Reshaping an antibody against ribosomal protein uL18

The surface this antibody covers is a stretch of beta sheet with exposed tyrosines and small hydrophobic side chains, bordered by a short loop and by helices rich in charged residues. It belongs to large ribosomal subunit protein uL18 from Nitratidesulfovibrio vulgaris. All structures and outcomes here are computer predictions, with no experimental confirmation.

The target sequence: MTMTKNDARKRRKVRIRKKIAGSTERPRLVVYRSNLHVYAQIVDDATGATLVATSTLAIGKAQAGAHCNKAGAELVGKEIARLAGEKSIKRVVFDRNGYLYHGRIKAVADGAREGGLEF

The starting antibody variable domains: VH: QVQLQQSGPRLVRPSQTLSLTCAISGDSGYRFFGTSSWIRQSPSRGLEWLGRTNRINRGGNKYAVSVESRITVNPDTSRNQFTLQLNSVTPEDTALYYCARRVPKIGTPGTSFYWGQGTLVTVSS VL: QSALTQPASVSGSPGQSITISCTGTSSDIGRYNYVHWYQQHPDKAPKVLLYEVSKRSSGVSSRFSGSKSGNTASLTISGLQAEDQADYHCQSVDSNKEWVFGGGTKLTVL

The two are predicted to dock like this:
């Protein structure tokens, strides 16, 4: 019996089951990727509050070129960092949400660091 | 306009599972953001938070200690809804149940809050 | 003890100002700037008036203001009006990351 690609991904997701938790001092930057868009939010896990959020969908409504690709993901990273700055958030814990750290996920992280977030 | 619409039974027998659904309509941008919660209200206990989940990841789940052994809150992004399951109910679980969401405004600072209409659930033989 | 304490009732005349207190501990209200205030009219769901101590929800009159000092948060309603007659609840978060509510305050407009 051969293991499918989907089965391998599910097993990898289980093994990476994370203990990542943010705090009020260092909230959690979480990423999500759908088929059409890349999403990011910063959450305070102590209070349960989502502090800021953006996506390629939100950016795309405001400016051309925000697509679900590496360039759009980089824009998401820069924008989440800008919103974080408006709330005096400098340091976060990056949560890749079970995705591999490359492609669009890495692009969000790169854009966020370029925008001034530490993690 | 974003709206939360609740559905589920109004009468549940003791020892069974109470299941409620909260459907989200309006702006599809909210499907992936924010915090979803269940809160109940009774004359004897007032407002009581039961639990919350974050739709984007699993790290945002938290349940009240008073019910944590019996409760599950599940997001369902594909149906744009989230559910409450409360196992092994007793008459003390009789209450008016609300779903609620806290959603950051997208692309700007700010927060929006939404509450469902409430579902009165009676647990009785 | 994570329960938040509110007065059971308060009253005021139209045009006056009233204040509703919400007292917790150094582990909740004293620790976090996480205090929400809800207005609830009979047979309706609670409505968020203020969040994070003093921020007003969209569409909420500037007659509603919030503050905290130490372990006590306060909701102030200025220029009291008949439609302000309702139940008012406070909410915070405790050291166990649980959301906790006060017992509620019935405001009567005389």
């Amino acid at each position: 019996m051969t293991m499918t690609k989907n089965d391998a991904r599910k097993r990898r997701k289980v093994r990476i089951r994370k203990k990542i938790a943010g705090s009020t001092e260092r909230p959690r930057l979480v990423v999500y990727r759908s088929n059409l868009h890349v999403y990011a939010q910063i959450v305070d896990d102590a209070t349960g509050a989502t502090l800021v959020a953006t996506s390629t969908l939100a950016i795309g409504k405001a400016q051309a070129g925000a697509h679900c690709n590496k360039a759009g993901a980089e824009l998401v990273g820069k924008e989440i960092a800008r919103l974080a700055g408006e709330k005096s958030i400098k340091r976060v814990v990056f949560d890749r949400n079970g995705y591999l750290y490359h492609g669009r996920i890495k692009a969000v992280a790169d854009g966020a660091r370029e925008g001034g977030l530490e993690f | 306009q974003v709206q939360l619409q609740q559905s589920g039974p109004r009468l549940v027998r003791p020892s069974q599972t109470l299941s409620l659904t909260c459907a989200i309509s309006g702006d599809s941008g909210y499907r992936f953001f924010g915090t979803s919660s269940w809160i109940r209200q009774s004359p004897s206990r007032g407002l009581e938070w039961l639990g919350r989940t974050n739709r984007i990841n699993r790290g945002g789940n938290k349940y009240a200690v008073s019910v944590e052994s019996r409760i599950t809150v599940n997001p369902d992004t594909s149906r744009n809804q989230f559910t409450l399951q409360l196992n092994s109910v007793t008459p003390e679980d009789t209450a008016l149940y609300y779903c609620a969401r806290r959603v950051p405004k997208i692309g700007t600072p700010g927060t929006s809050f939404y509450w469902g209409q409430g579902t009165l659930v009676t647990v009785s033989s | 003890q994570s329960a938040l304490t509110q007065p059971a009732s308060v009253s005021g005349s139209p045009g006056q100002s009233i204040t509703i207190s919400c007292t917790g501990t150094s582990s909740d209200i004293g620790r976090y700037n996480y205090v929400h205030w809800y207005q609830q009219h009979p047979d309706k769901a609670p409505k968020v008036l203020l969040y994070e101590v003093s921020k007003r929800s969209s569409g909420v009159s500037s007659r509603f203001s919030g503050s905290k000092s130490g372990n006590t948060a306060s909701l102030t309603i200025s220029g009291l009006q008949a439609e302000d007659q309702a139940d008012y609840h406070c909410q915070s978060v405790d050291s166990n990351k649980e959301w906790v509510f006060g017992g509620g305050t019935k405001l009567t407009v005389l």

Antibody residues carry H: for the heavy chain or L: for the light chain, and are numbered sequentially along each. Residues without a prefix belong to the target. Each design is made from, and compared with, the best one so far, called the parent sequence.

Is H:P109K/L:Y34T expected to increase affinity for the target? No, a decrease is expected. In the starting antibody, H:Pro109 in CDR-H3 rests against the helix residue Glu86, and L:Tyr34 in CDR-L1 against the loop residue Thr47. The new design cannot be placed reliably on the target, so its contacts offer no explanation, and both changes are dropped.

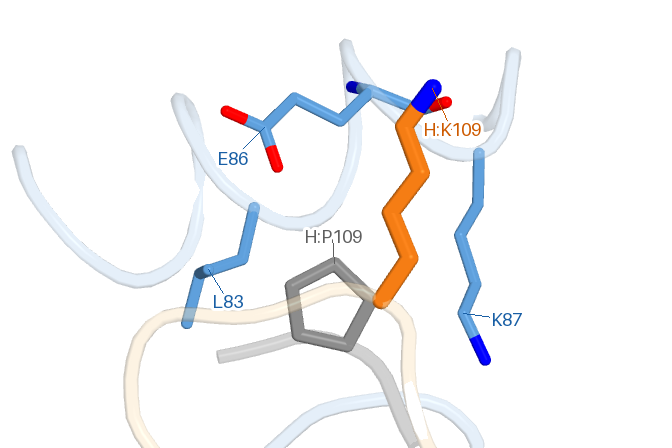
H:P109K near Leu83, Glu86 and Lys87, with the old side chain gray, the new one orange and target residues blue. These views use one predicted model apiece and draw its polar contacts as dashes; the text goes by what most predictions agree on, which may be fewer bonds.

What is the verdict on H:N57Y/H:R102D/H:P109V? Strongly detrimental, by prediction. H:Asn57 in CDR-H2 hydrogen-bonds to Arg28 in the parent sequence, while H:Arg102 lies against Ala49 and H:Pro109 against Glu86. Reversing the charge at H:102 is chemically drastic, but without a trustworthy model of the complex, no single change can be blamed.

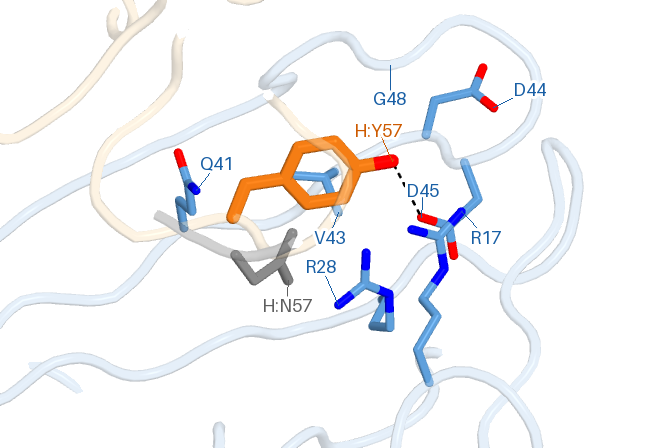
H:N57Y with Arg28, Gln41, Val43 and nearby target residues.

Is H:P109T an upgrade? Yes, a predicted upgrade. Threonine keeps proline's contact with Glu86 and also reaches Lys87. Elsewhere, H:Thr35 gains a hydrogen bond to Thr50, while H:Gly107 loses its backbone bond to Ala53. A small polar residue with a freer backbone may fit this charged helix better. This design becomes the parent sequence.

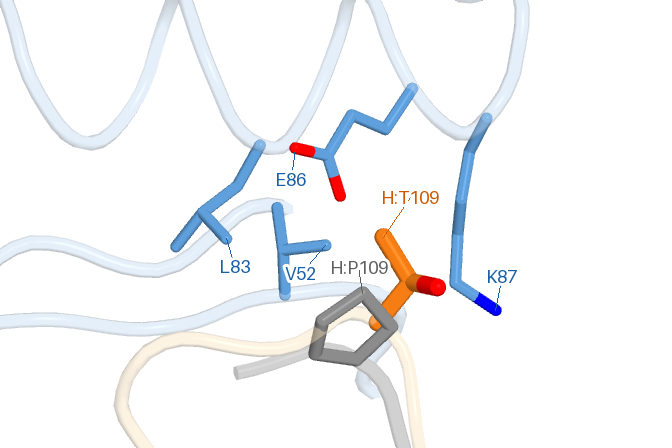
H:P109T beside Val52, Leu83, Glu86 and Lys87.

Should H:F33I/H:R58M/H:T109E strengthen binding? No, weaker binding is expected. The ring of H:Phe33 in CDR-H1 spans Tyr39, Ala53, Thr54 and Ser55 on the sheet, whereas isoleucine reaches only Ala53. H:Met58 trades arginine's proximity to the positive Lys13 for packing against Val30 and Asn97, and H:Glu109 still meets Glu86 and Lys87. Losing the broad ring is a plausible cost, though the changes come together and the antibody also shifts position.

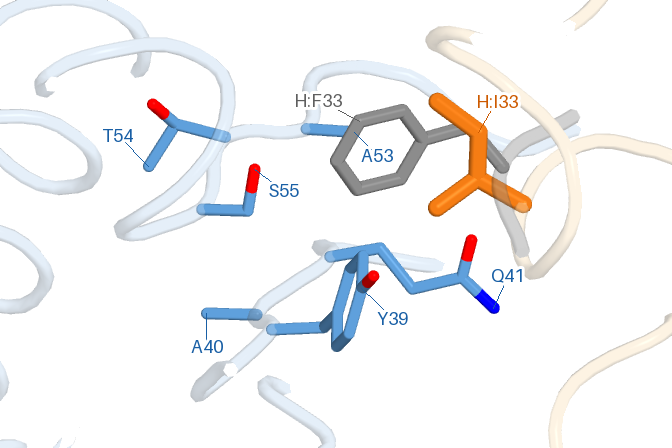
H:F33I with Tyr39, Gln41 and the strand from Ala53 to Ser55.

What is the verdict on H:G34Q/L:K97Y? Detrimental, according to the prediction. The backbone of H:Gly34 hydrogen-bonds to Gln41, but glutamine there finds no lasting contact. L:Tyr97 in CDR-L3 lies against Asp45 and Ala46, as the lysine does. The antibody moves, separating H:Phe32 from Tyr32 and H:Phe33 from Tyr39 and Ala53. Glycine may be what lets CDR-H1 seat these rings.

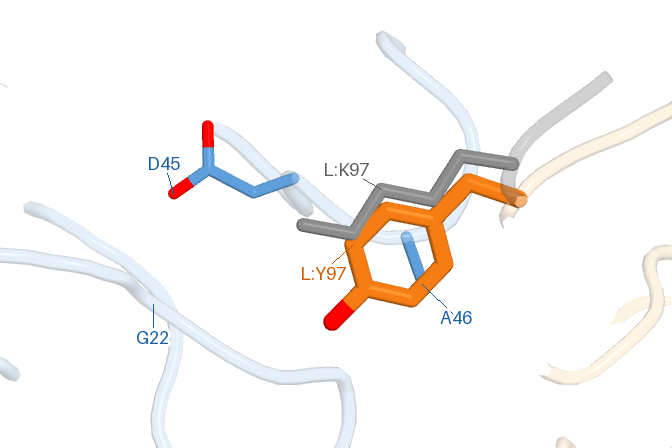
L:K97Y beside Gly22, Asp45 and Ala46.

Is H:N57Y/H:I106P an upgrade? Yes, a slight one is predicted. H:Asn57 has no stable partner in this parent sequence, whereas tyrosine reaches Val30 and Val43, a hydrophobic patch that should suit a ring. Proline at H:106 only grazes Ala58, where isoleucine packs, and hydrogen bonds to Gln41 and Thr50 disappear elsewhere, perhaps limiting the gain. Both changes carry forward, and the tyrosine alone now seems an unlikely cause of the earlier large drop.

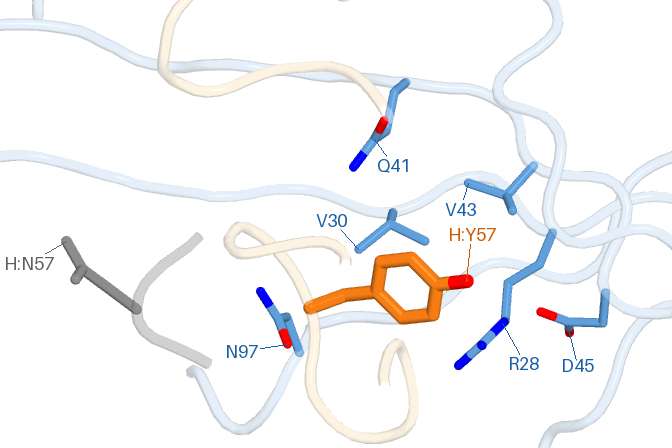
H:N57Y near Arg28, Val30, Gln41 and Val43, with the old antibody laid onto the new pose.

Is H:G29D/H:R55P/L:K97G expected to raise affinity? Yes, an increase is expected. H:Asp29 settles against Leu57, which glycine hardly reaches. H:Pro55 gives up a faint contact with Tyr32, and L:Gly97 retains little of the contact with Ala46. Meanwhile, the backbones of H:Phe32 and H:Arg58 gain hydrogen bonds to Gln41 and Arg28, respectively. The loops may sit better overall, but the credit cannot be divided. All three changes join the parent sequence.

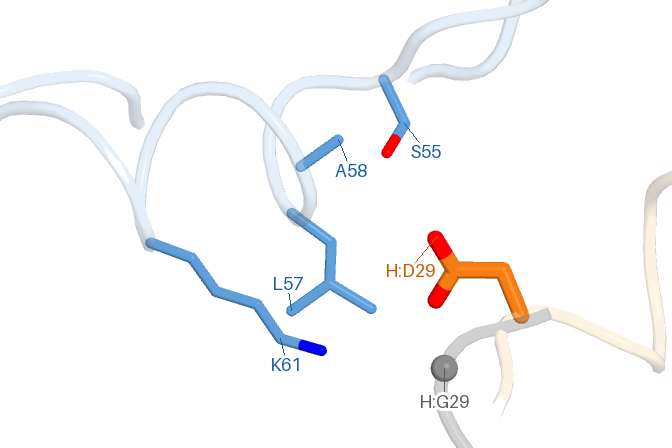
H:G29D with Ser55, Leu57, Ala58 and Lys61.

What is the verdict on L:V93A/L:D94R? Neutral, as computed. Alanine at L:93 touches Thr47 as valine does, suggesting that a small side chain is enough. L:Arg94 only brushes Ala46, and the aspartate it replaces has no regular partner. The parent sequence stays.

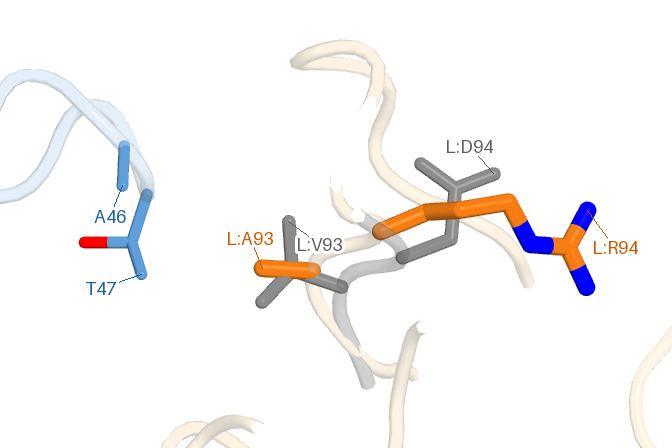
L:V93A/L:D94R beside Ala46 and Thr47.

Is H:D29W/H:F32L/H:I56M an upgrade? No, more of a predicted sidegrade. H:Trp29 exchanges Leu57 for a broad contact with Ala53, Thr54, Ser55 and Ala58. Leucine at H:32 loses phenylalanine's packing against Tyr32 and Tyr39 and its backbone bond to Gln41. However, H:Met56 reaches both tyrosines, where isoleucine meets only Tyr32. The new packing may offset what is lost, and none of the changes is kept.

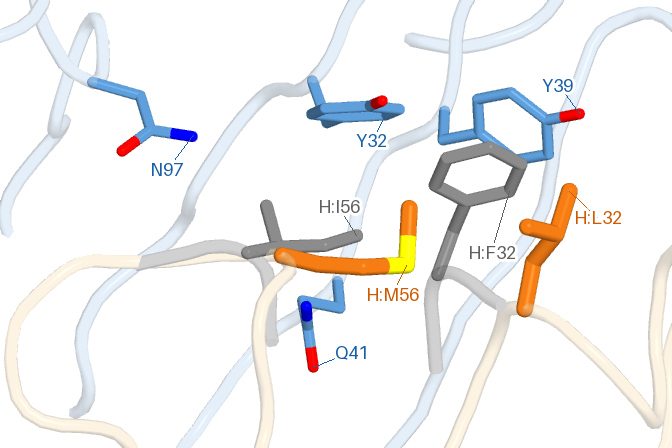
H:I56M/H:F32L with Tyr32, Tyr39, Gln41 and Asn97.

Should H:G110E/L:V93A tighten binding? No, little change is expected. Neither glycine nor glutamate at H:110 engages the target consistently, so the added charge appears to have no partner. Alanine at L:93 again preserves the contact with Thr47.

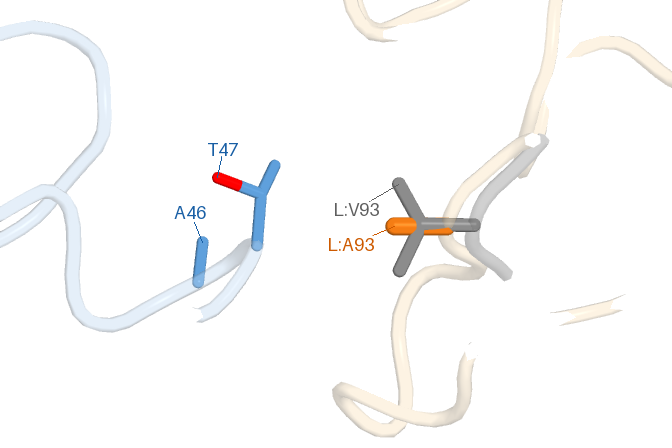
L:V93A next to Ala46 and Thr47.

What is the verdict on H:T35H/H:T109E? Neutral in the prediction. Histidine at H:35 loses threonine's hydrogen bond to the Gly48 backbone. H:Glu109 stays against Lys87 but brings its negative charge close to Glu86. A new salt bridge between H:Asp29 and Lys61 may help balance these costs.

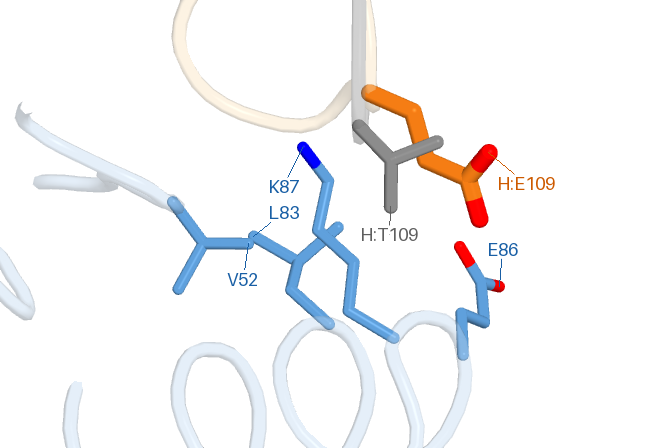
H:T109E among Val52, Leu83, Glu86 and Lys87.

Is H:F33L/H:R58S an upgrade? No, it is modelled as a sidegrade. Leucine at H:33 lets go of Gln41 and Thr54 but holds Ala53 and, unlike the earlier isoleucine, Tyr39. A hydrophobic side chain that bridges these residues may therefore suffice. H:Ser58 keeps arginine's hydrogen bond to the Lys13 backbone while giving up Val14 and Arg17.

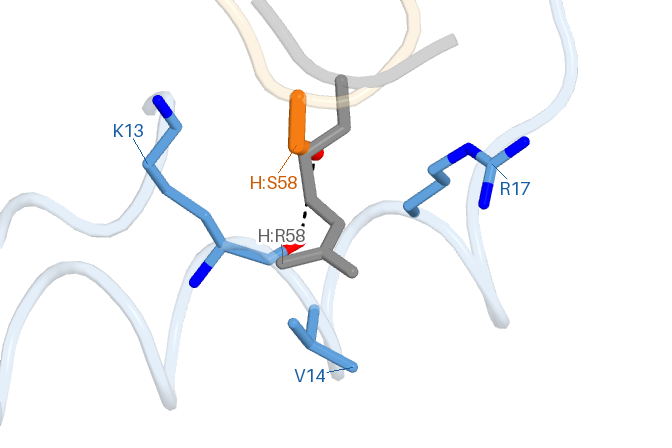
H:R58S beside Lys13, Val14 and Arg17.

Is H:F32H/L:V93R expected to increase affinity? No, a large decrease is expected. The local contacts do not explain it: histidine keeps phenylalanine's partners, and L:Arg93 stays on Thr47 while adding a hydrogen bond to Thr24 and a salt bridge to Asp44. Farther away, H:Ile56 loses its backbone bonds to Lys13 and Asn97. A more polar ring against the tyrosines, or a bulky charge in a space suited to valine and alanine, could be costly.

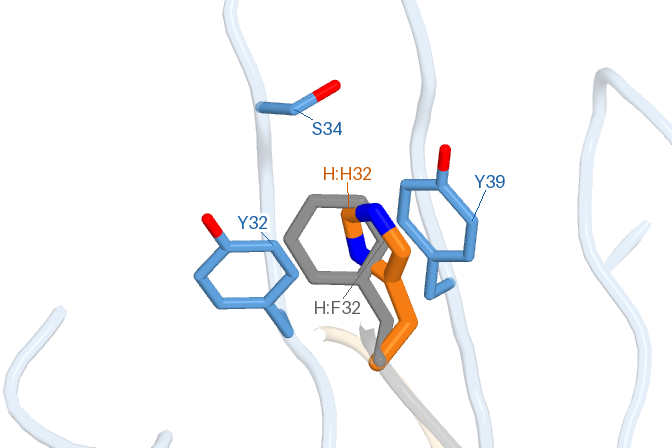
H:F32H with the target's Tyr32, Ser34 and Tyr39.

What is the verdict on H:N54Q/L:Y32T? Predicted to be neutral. H:Asn54 only skims Gln41 and Thr50, while the longer glutamine hydrogen-bonds to the Gly48 backbone. Threonine at L:32 loses tyrosine's contact with Thr47. A gain and a loss on the same target loop may cancel.

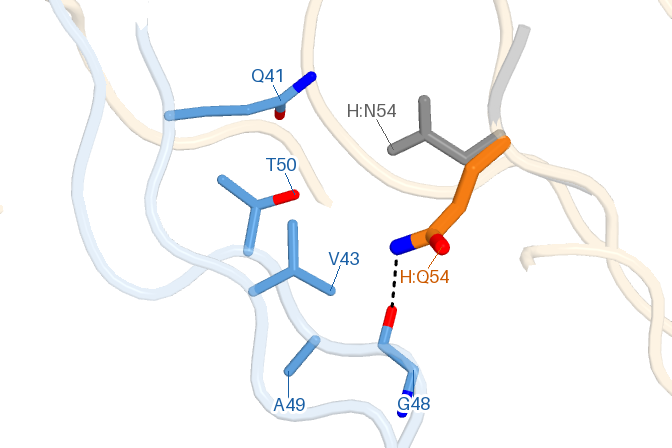
H:N54Q near Gln41, Val43, Gly48 and Thr50.

Is H:N54H/L:D94R an upgrade? Yes, a computed upgrade, although the contacts do not show why. H:His54 swaps glancing contacts with Gln41 and Thr50 for an equally light one with Gly48, and neither residue at L:94 has a steady partner. L:D94R brings no predicted gain when paired with L:V93A, which hints at the histidine without isolating it. Both changes enter the parent sequence.

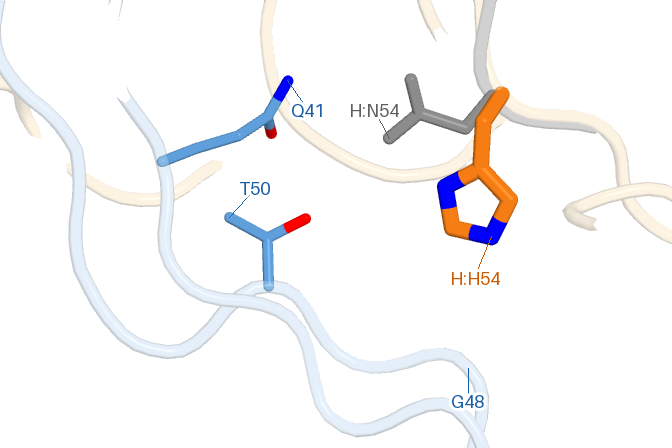
H:N54H with Gln41, Gly48 and Thr50.

Should L:Y32Q/L:G97L/L:W99N improve affinity? No, the prediction is a probable decrease. In this parent sequence, L:Tyr32 lies against Thr47 and L:Trp99 hydrogen-bonds to its backbone. Glutamine and asparagine preserve neither interaction, though L:Leu97 adds packing against Ala46. Removing the aromatic side chains around this loop may cost more than leucine returns.

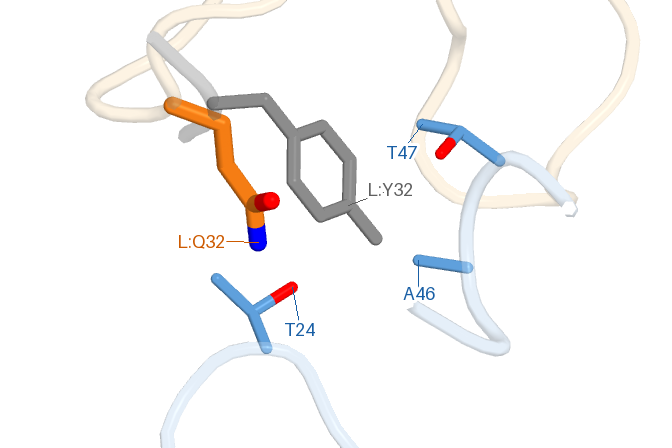
L:Y32Q near Thr24, Ala46 and Thr47.

What is the verdict on L:S57A/L:V93A? Neutral, as modelled. Position L:57 in CDR-L2 makes no persistent target contact as either serine or alanine. L:Ala93 once more takes valine's place against Thr47, with no apparent advantage.

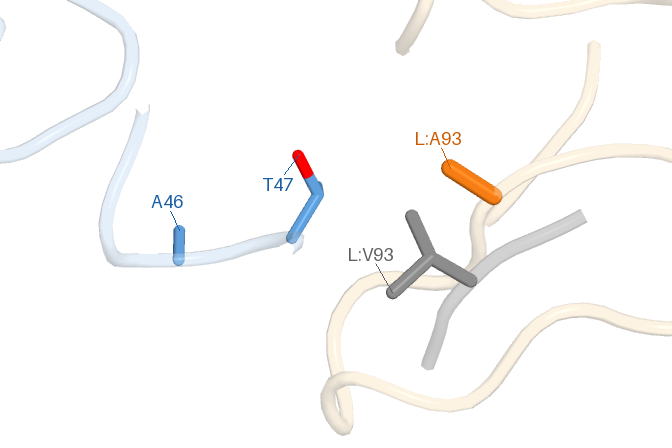
L:V93A with the target's Ala46 and Thr47.

Is H:F33S/H:R52H/H:I56Q an upgrade? No, a large predicted downgrade. Serine at H:33 loses the whole patch of Tyr39, Gln41, Ala53 and Thr54, and neighbouring H:Phe32 comes off both tyrosines. Histidine at H:52 loosens arginine's contact with Gly48, while H:Gln56 keeps Tyr32 and adds a hydrogen bond to Gln41. Lost hydrophobic cover on the sheet is the likeliest cause, consistent with the isoleucine and leucine designs, though H:33 is never changed alone.

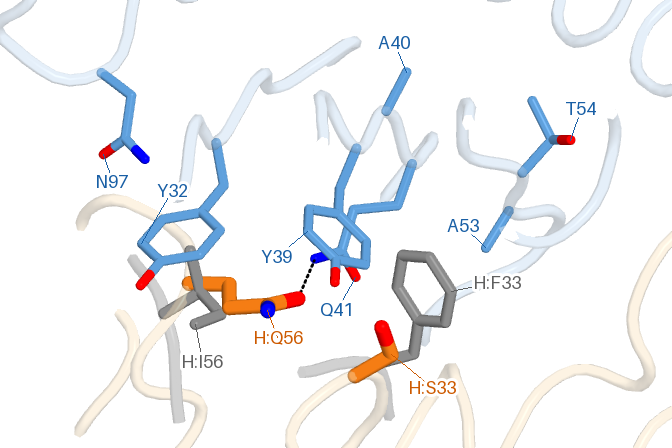
H:I56Q/H:F33S with Tyr32, Tyr39, Gln41, Ala53, Thr54 and Asn97.

The best design overall combines H:G29D/H:N54H/H:R55P/H:N57Y/H:I106P/H:P109T with L:D94R/L:K97G. It is predicted to be far better than the start, and its interface is modelled with confidence.

Its sequence: VH: QVQLQQSGPRLVRPSQTLSLTCAISGDSDYRFFGTSSWIRQSPSRGLEWLGRTHPIYRGGNKYAVSVESRITVNPDTSRNQFTLQLNSVTPEDTALYYCARRVPKPGTTGTSFYWGQGTLVTVSS VL: QSALTQPASVSGSPGQSITISCTGTSSDIGRYNYVHWYQQHPDKAPKVLLYEVSKRSSGVSSRFSGSKSGNTASLTISGLQAEDQADYHCQSVRSNGEWVFGGGTKLTVL

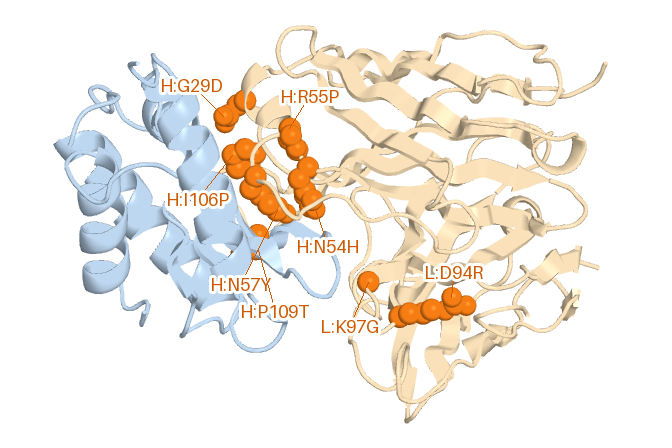
The whole final complex, with the target pale blue, the antibody pale orange and side chains that differ from the start as orange spheres.

Against this target, the predictions favor hydrophobic cover across the sheet. H:Phe32 lies on Tyr32 and Tyr39, H:Phe33 bridges Tyr39 and Ala53, H:Ile56 meets Tyr32, H:Tyr57 covers Val30 and Val43, and H:Pro104 rests on Thr50, Val52 and Ala53. Leucine is tolerated at H:32 or H:33 in the combinations tried. Around the Thr47 and Gly48 loop, they favor aromatic residues at L:34 and L:99, a small nonpolar one at L:93, and hydrogen bonds to the target's backbone. At the helical edges, they favor threonine at H:109 beside Glu86 and Lys87, and the best design pairs acidic residues with lysines: H:Asp27 with Lys61, and L:Glu52 with Lys87.

The predictions argue against designs with serine or isoleucine at H:33, glutamine in place of H:Gly34, or histidine at H:32 together with arginine at L:93, although each warning comes from changes made in combination. New polar contacts alone do not promise a better result, so the safer course is to keep the sheet covered and build outward from it.